Student: An exposed phenylalanine juts from a helix of our target, a bacterial TonB C-terminal domain-containing protein. What are we setting against it?

The target reads: MSSTALLSQVARLETESQRQKSATIRMKRVTLTDTRSIAGFYAADWARKVTRVGEMNFPDTARRLSLSAGPLLEVAIRADGSLLEVRILHSSGNAELDRAAQRIVKLAAPYPPFPAELHQQANLLRIESPWRFDPGGRVQAR

The starting nanobody reads: QVQLQESGGGLVQAGGSLRLSCAASGNLSSIYYIGWYRQAPGKEREFVAAINKDGDTAYADSVKGRFTISRDNAKNTVYLQMNSLKPEDTAVYYCASGGGDYWGQGTQVTVSS

In silico complex, binder last:
């Protein structure tokens, strides 16, 4: 039996163990108006980070706006802080602006791992985040 | 990698104060979230307070205004200042880091009436 065959067998066993550890999804939803829970605390931190990244990477299409605009996003984050997906729940009506909001969320990843209590409650968090780009260069992800 | 050790528990009269310490064996500045939890006999463990790397905090409603969490990365320590203690604060207090299963062994706080 070759050394390569042994290493491949060990890798398969490790992959199966990881699959079993993550077999159950325990999902929690949060809005940015929740100020009383550990999930709300995490979401507020998340919102501050994406706001900073969005202002540092402010989209050209948003600079041309007459009025503030932005999509409603749903952002799914795993317990380790990795980004699962970014969905548009309600479009801004401007496809370039919608894509820019999604790109900012992807650029800001990864996020901090969950606090211990949140991880006990859930291994996936879905944050509902209304976005607004101001032509003056400010971002709100509240 | 990071080990946590609580200290500062004890017996105190109602209305008194205690300061708990959570000493980290590793680099505390690399831990984004750290917090305090407590468990009274026969009850589930409950959240008390948390602090992030930037110093933002969150508190359980039952302790707001009485407890203060703080973080000193130079000393690798997180503190819980507990004022205006009540008998219902009697519990074993644990510190824990986010992202892992690192929990301390706990420190007993007993508040007598």
């Amino acid at each position: 039996m070759s050394s390569t065959a042994l290493l491949s067998q060990v890798a398969r066993l490790e992959t199966e163990s990881q699959r079993q550890k993550s077999a159950t999804i325990r999902m929690k939803r949060v809005t940015l108006t929740d100020t009383r829970s550990i999930a709300g605390f995490y979401a507020a931190d998340w919102a501050r980070k994406v706001t900073r990244v969005g202002e540092m990477n402010f989209p050209d299409t948003a600079r041309r706006l007459s009025l503030s605009a932005g999509p409603l996003l749903e952002v799914a984050i795993r317990a380790d802080g990795s980004l699962l997906e970014v969905r548009i729940l309600h479009s801004s009506g401007n496809a370039e602006l919608d894509r820019a909001a999604q790109r900012i969320v992807k650029l800001a990843a990864p996020y901090p791992p969950f606090p211990a209590e949140l991880h006990q409650q859930a291994n996936l968090l879905r944050i509902e985040s209304p976005w607004r780009f101001d032509p003056g260069g400010r971002v709100q992800a509240r | 990698q990071v080990q946590l050790q609580e200290s500062g528990g004890g017996l105190v009269q109602a209305g008194g104060s205690l300061r708990l310490s959570c000493a980290a064996s590793g680099n505390l500045s690399s831990i984004y979230y750290i917090g305090w939890y407590r468990q009274a006999p026969g009850k589930e463990r409950e959240f008390v307070a948390a602090i992030n790397k930037d110093g933002d905090t969150a508190y359980a409603d039952s302790v707001k205004g009485r407890f203060t969490i703080s973080r000193d990365n130079a000393k690798n320590t997180v503190y819980l200042q507990m004022n205006s203690l009540k008998p219902e604060d009697t519990a074993v207090y644990y510190c824990a880091s986010g992202g892992g299963d690192y929990w301390g062994q706990g420190t007993q706080v007993t508040v007598s009436s």

Tutor: Numbering is sequential along each chain, with no antibody scheme. Every structure and outcome here is computed, and none is measured. That phenylalanine, Phe41, lies near the target's Asp45, Arg48 and a loop running through Pro112, Phe114 and Pro115. Edits always refer to the nanobody.

Student: Take Y33G/A58S. In CDR1, Tyr33 rests against target Phe41, Tyr42, Asp45, Pro112 and Pro115, and hydrogen-bonds to Asp45. In CDR2, Ala58 touches Phe41.

Tutor: It ranks far worse than the start, with no reliable pose predicted. Losing the broadly engaged ring is a plausible cause, though two edits came together.

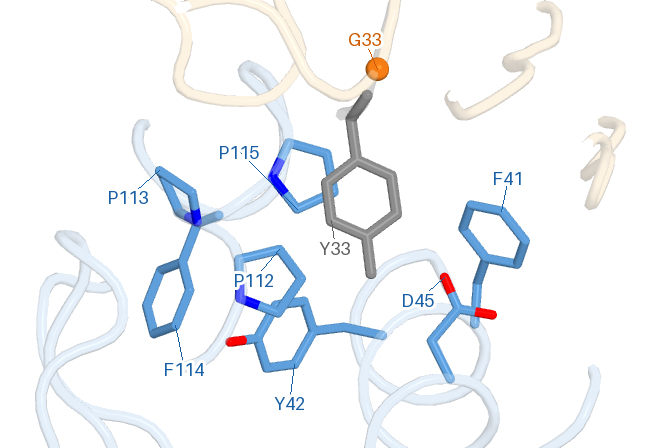
Y33G near target Phe41, Asp45 and Pro115, with the old side chain gray, the new one orange and target residues blue. Dashes in these pictures mark polar contacts in a single prediction; the discussion ignores those that don't recur across predictions.

Student: What about Y32L/S97M? Tyr32 leans on target Pro112, while Ser97 in CDR3 grazes Ala116.

Tutor: This variant underperforms badly in silico and finds no convincing placement. Aromatic rings stack well on proline, which leucine may fail to mimic; methionine could also crowd the loop.

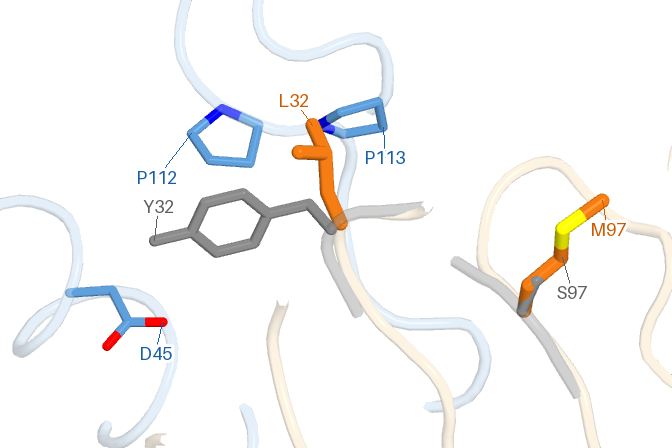
Y32L/S97M with target Asp45, Pro112 and Pro113.

Student: And S97M/G98Y? Ser97 skims target Ala116, and Gly98 lightly meets Phe114, Pro115 and Ala116.

Tutor: It ranks far below the start, its pose uncertain. Light contact need not mean spare room, and two large side chains may hold CDR3 away from the loop.

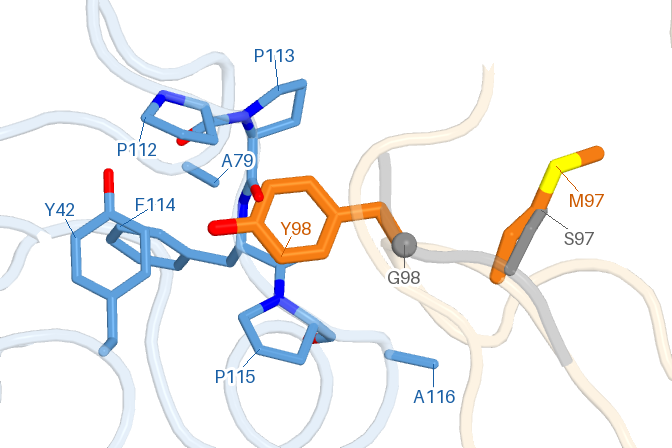
G98Y/S97M beside target Phe114, Pro115 and Ala116.

Student: How does D56T/A58I fare? Asp56 forms a salt bridge with target Arg48 but sits near the like-charged Asp45. Ala58 contacts Phe41.

Tutor: It ranks far better and becomes the current lead. Thr56 lies against Phe41, and Ile58 covers target Ser37, Ile38 and Phe41. Added nonpolar burial and relief of repulsion probably outweigh losing the salt bridge and the contact of framework Trp103 with target Ala116. Neither edit can take sole credit.

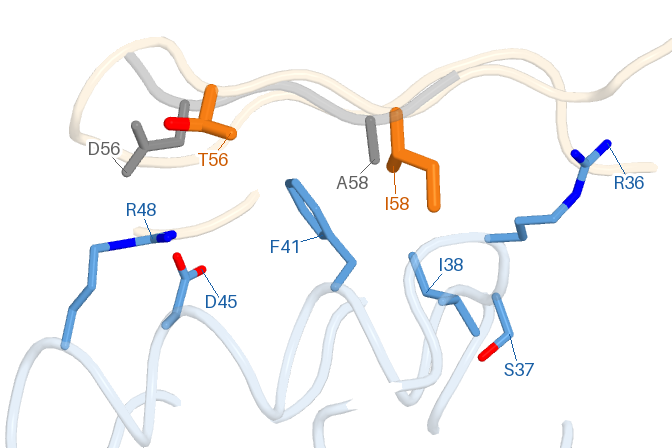
A58I/D56T with target Ile38, Phe41, Asp45 and Arg48.

Student: From there, T56W/A96M? Thr56 touches target Phe41, and Ala96 just reaches Ala116.

Tutor: Against the current lead, it underperforms heavily in silico. No trustworthy pose emerges. Tryptophan's rigid bulk may fit poorly beside Phe41, or methionine may disturb the base of CDR3.

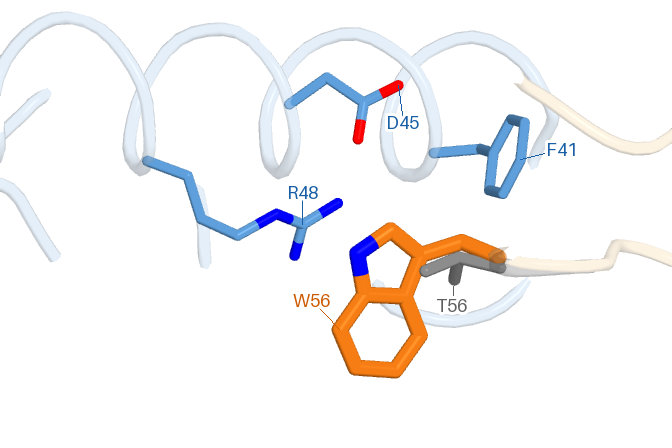
T56W near target Phe41, Asp45 and Arg48.

Student: Consider T57M/G99I. Thr57 brushes target Phe41, and Gly99 makes a backbone-to-backbone hydrogen bond with Phe114.

Tutor: The variant ranks much worse and cannot be placed with confidence. Glycine allows close approach and unusual backbone angles, so a branched isoleucine might break that bond.

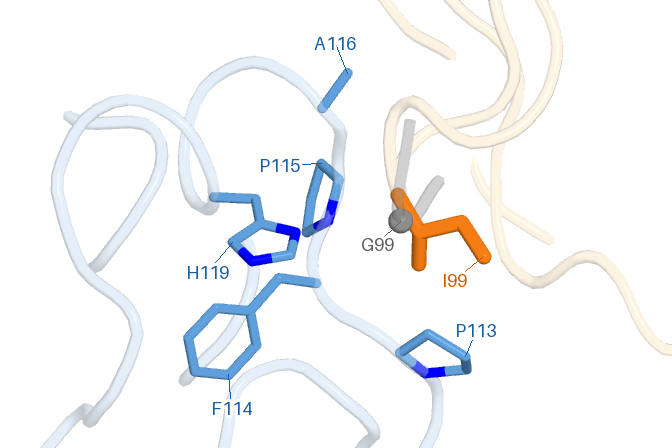
G99I beside target Phe114, Pro115 and Ala116.

Student: What of Y33V/G98N? In the current lead, Tyr33 contacts target Phe41, Tyr42, Asp45 and Pro115, bonding to Asp45. Gly98 skirts the loop at Phe114 to Ala116.

Tutor: Far worse is how it ranks, with no settled pose. Valine is hydrophobic but short, and lacks a hydroxyl. Asparagine may also cramp CDR3.

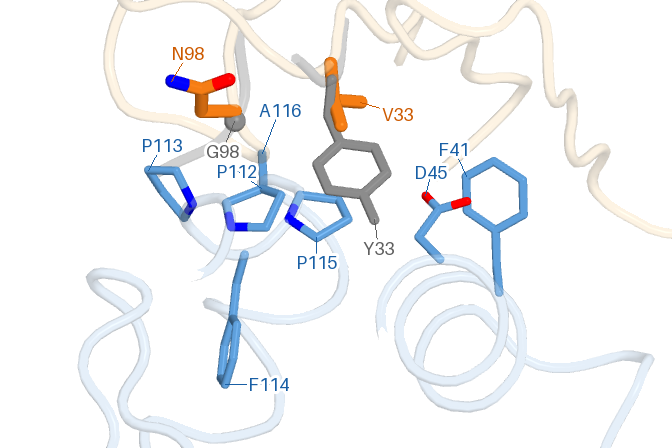
Y33V/G98N with target Phe41, Asp45 and Pro115.

Student: Then Y32V/Y33N? Tyr32 now lies against target Asp45 and Pro112, alongside Tyr33 with its packing and hydrogen bond.

Tutor: In silico it underperforms severely, and the docking is unreliable. Removing both rings probably strips away much of the surface CDR1 offers.

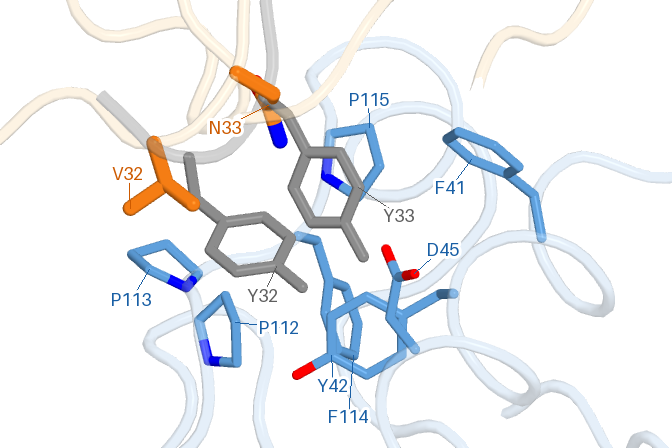
Y33N/Y32V near target Phe41, Asp45 and Pro112.

Student: How about A96G/G100S? Both original residues make only faint contact with target Ala116.

Tutor: It ranks far worse, without a credible pose. The contacts don't explain this, although moving a glycine could alter the shape of CDR3.

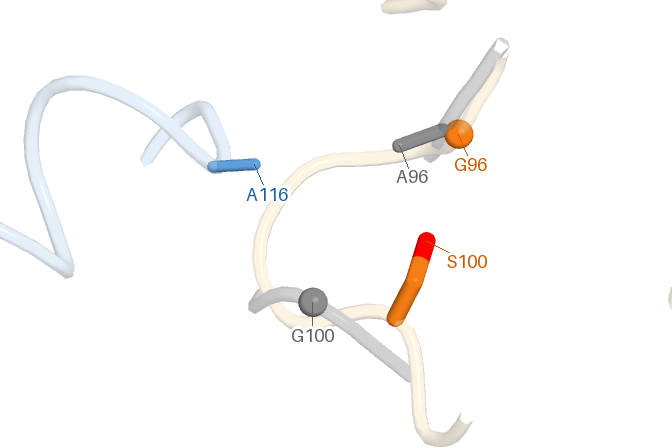
G100S/A96G with target Ala116.

Student: And Y33F/N52L? Tyr33 and Asn52 each touch target Phe41 and hydrogen-bond to Asp45.

Tutor: This pair underperforms in silico by a wide margin, leaving the complex ill-defined. Both donors to Asp45 are gone, and covering a carboxylate with nonpolar groups is usually costly.

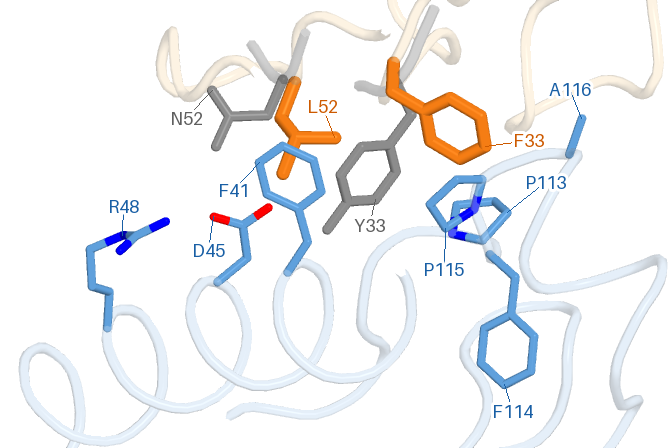
Y33F/N52L near target Phe41, Asp45 and Arg48.

Student: Suppose Y33F/T56Y. Tyr33 donates its hydrogen bond to target Asp45, and Thr56 rests on Phe41.

Tutor: The result ranks much worse, with no dependable pose. Asn52 remains, so the tyrosine hydroxyl may matter in itself, but a ring at position 56 could also be responsible.

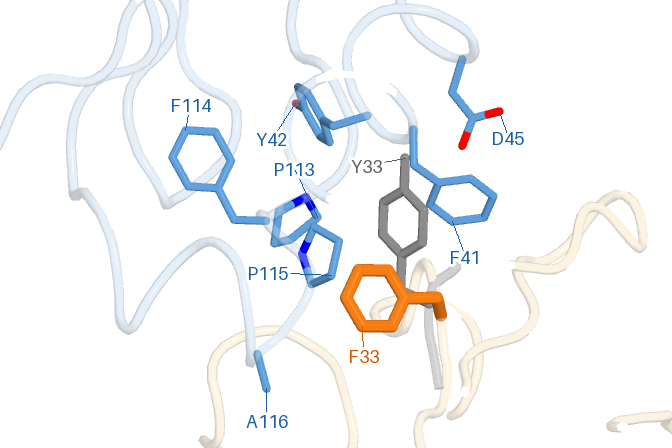
Y33F with target Phe41, Tyr42 and Asp45.

Student: What does I58V/G98D do? Ile58 spans target Ser37, Ile38 and Phe41, and Gly98 lies lightly along Phe114 to Ala116.

Tutor: It underperforms sharply in silico, its placement unresolved. Valine trims the packing, but aspartate against a largely nonpolar loop may be the greater problem.

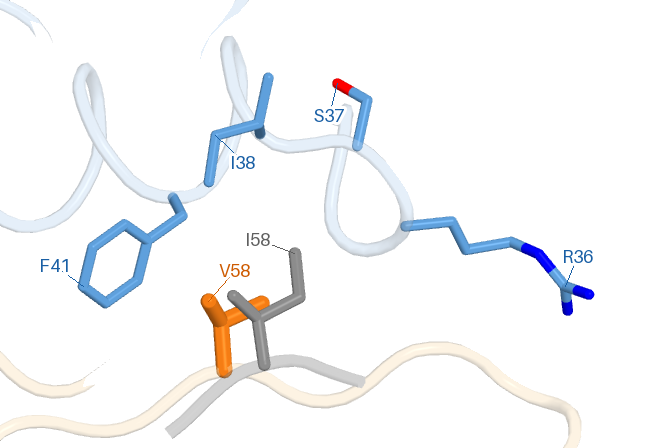
I58V beside target Ser37, Ile38 and Phe41.

Student: Take Y33G/T56D. Both old residues contact target Phe41, and Tyr33 also reaches Tyr42, Asp45 and Pro115.

Tutor: It ranks far behind the current lead and yields no firm pose. The ring disappears and a negative charge returns near Asp45; either could hurt.

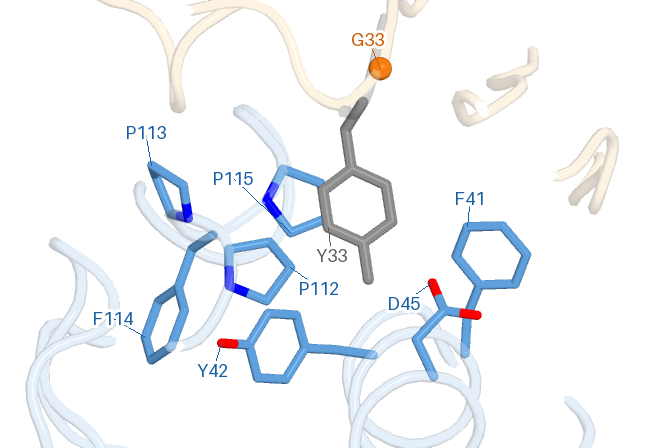
Y33G near target Phe41, Tyr42, Asp45 and Pro115.

Student: What about T57S/I58R? Thr57 only grazes target Phe41, whereas Ile58 nestles against Ser37, Ile38 and Phe41.

Tutor: A much worse ranking follows, with no assured pose. Arginine likely suits this greasy patch poorly, and the target's nearby Arg36 could repel it.

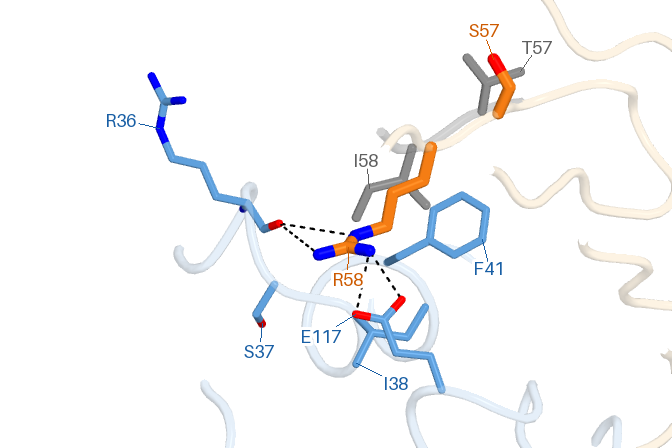
I58R/T57S with target Arg36, Ile38 and Phe41.

Student: And Y32W/Y33N? Tyr32 meets target Asp45 and Pro112, while Tyr33 sits between Phe41 and Pro115, bonded to Asp45.

Tutor: It greatly underperforms in silico, and the binding mode is unclear. A larger ring next door apparently cannot replace Tyr33, and may itself fit badly.

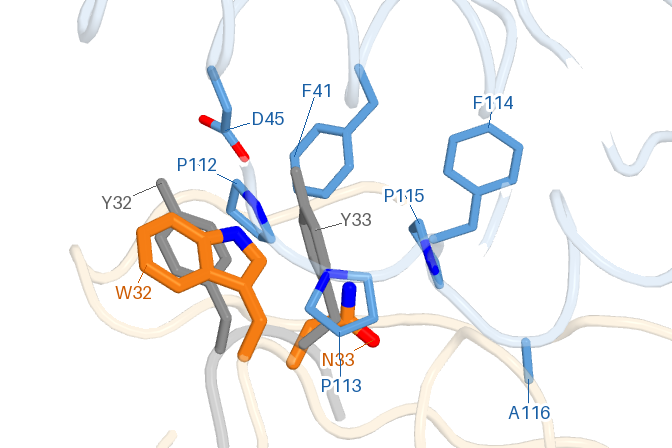
Y33N/Y32W near target Phe41, Asp45 and Pro112.

Student: How does T56R/T57A compare? Thr56 lies against target Phe41, which Thr57 scarcely touches.

Tutor: It outperforms the current lead in silico, and both edits are kept. Arg56 packs against target Phe41 and Arg48 and forms a salt bridge with Asp45, which seems to outweigh the like charge of Arg48. Ala57 still only brushes Phe41, so arginine is the likelier contributor, though no variant separates them.

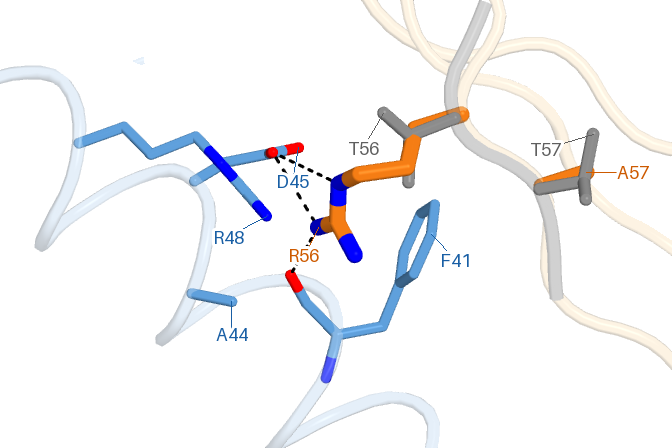
T56R/T57A with target Phe41, Asp45 and Arg48.

Student: Which design is best overall?

Tutor: The one carrying D56R/T57A/A58I. It ranks far better than the start and has a confidently predicted interface, although its Lys64 sits near the target's like-charged Arg36.

Its sequence is: QVQLQESGGGLVQAGGSLRLSCAASGNLSSIYYIGWYRQAPGKEREFVAAINKDGRAIYADSVKGRFTISRDNAKNTVYLQMNSLKPEDTAVYYCASGGGDYWGQGTQVTVSS

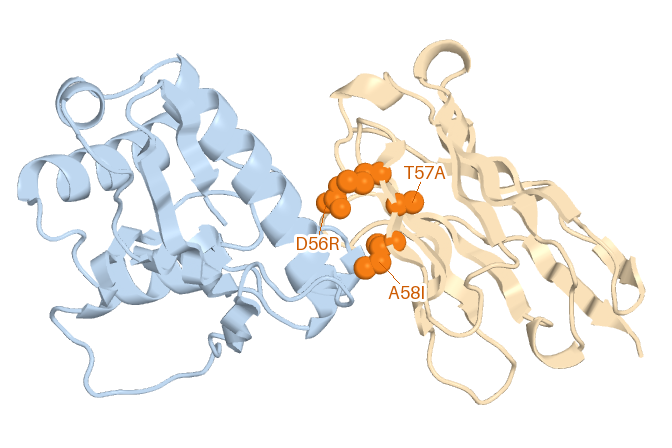
The whole final complex, with the target pale blue, the binder pale orange and side chains that differ from the start as orange spheres.

Student: So what does this target want from a binder?

Tutor: The predictions favor nonpolar cover around its Phe41 and polar partners for its Asp45. On the binder, that means isoleucine at 58 against the helix, arginine at 56 for the salt bridge, and Tyr33 and Asn52 as hydrogen-bond donors. Tyr32 covers target Pro112, framework Tyr37 and Phe47 meet target Glu117, and a small-residue CDR3 lets Gly99 bond to the backbone of target Phe114.

They disfavor replacing either CDR1 tyrosine, enlarging CDR3 side chains, placing an acid or a bulky ring at 56, and putting charge at 58. Because every edit came in a pair, each preference at a single position remains an inference.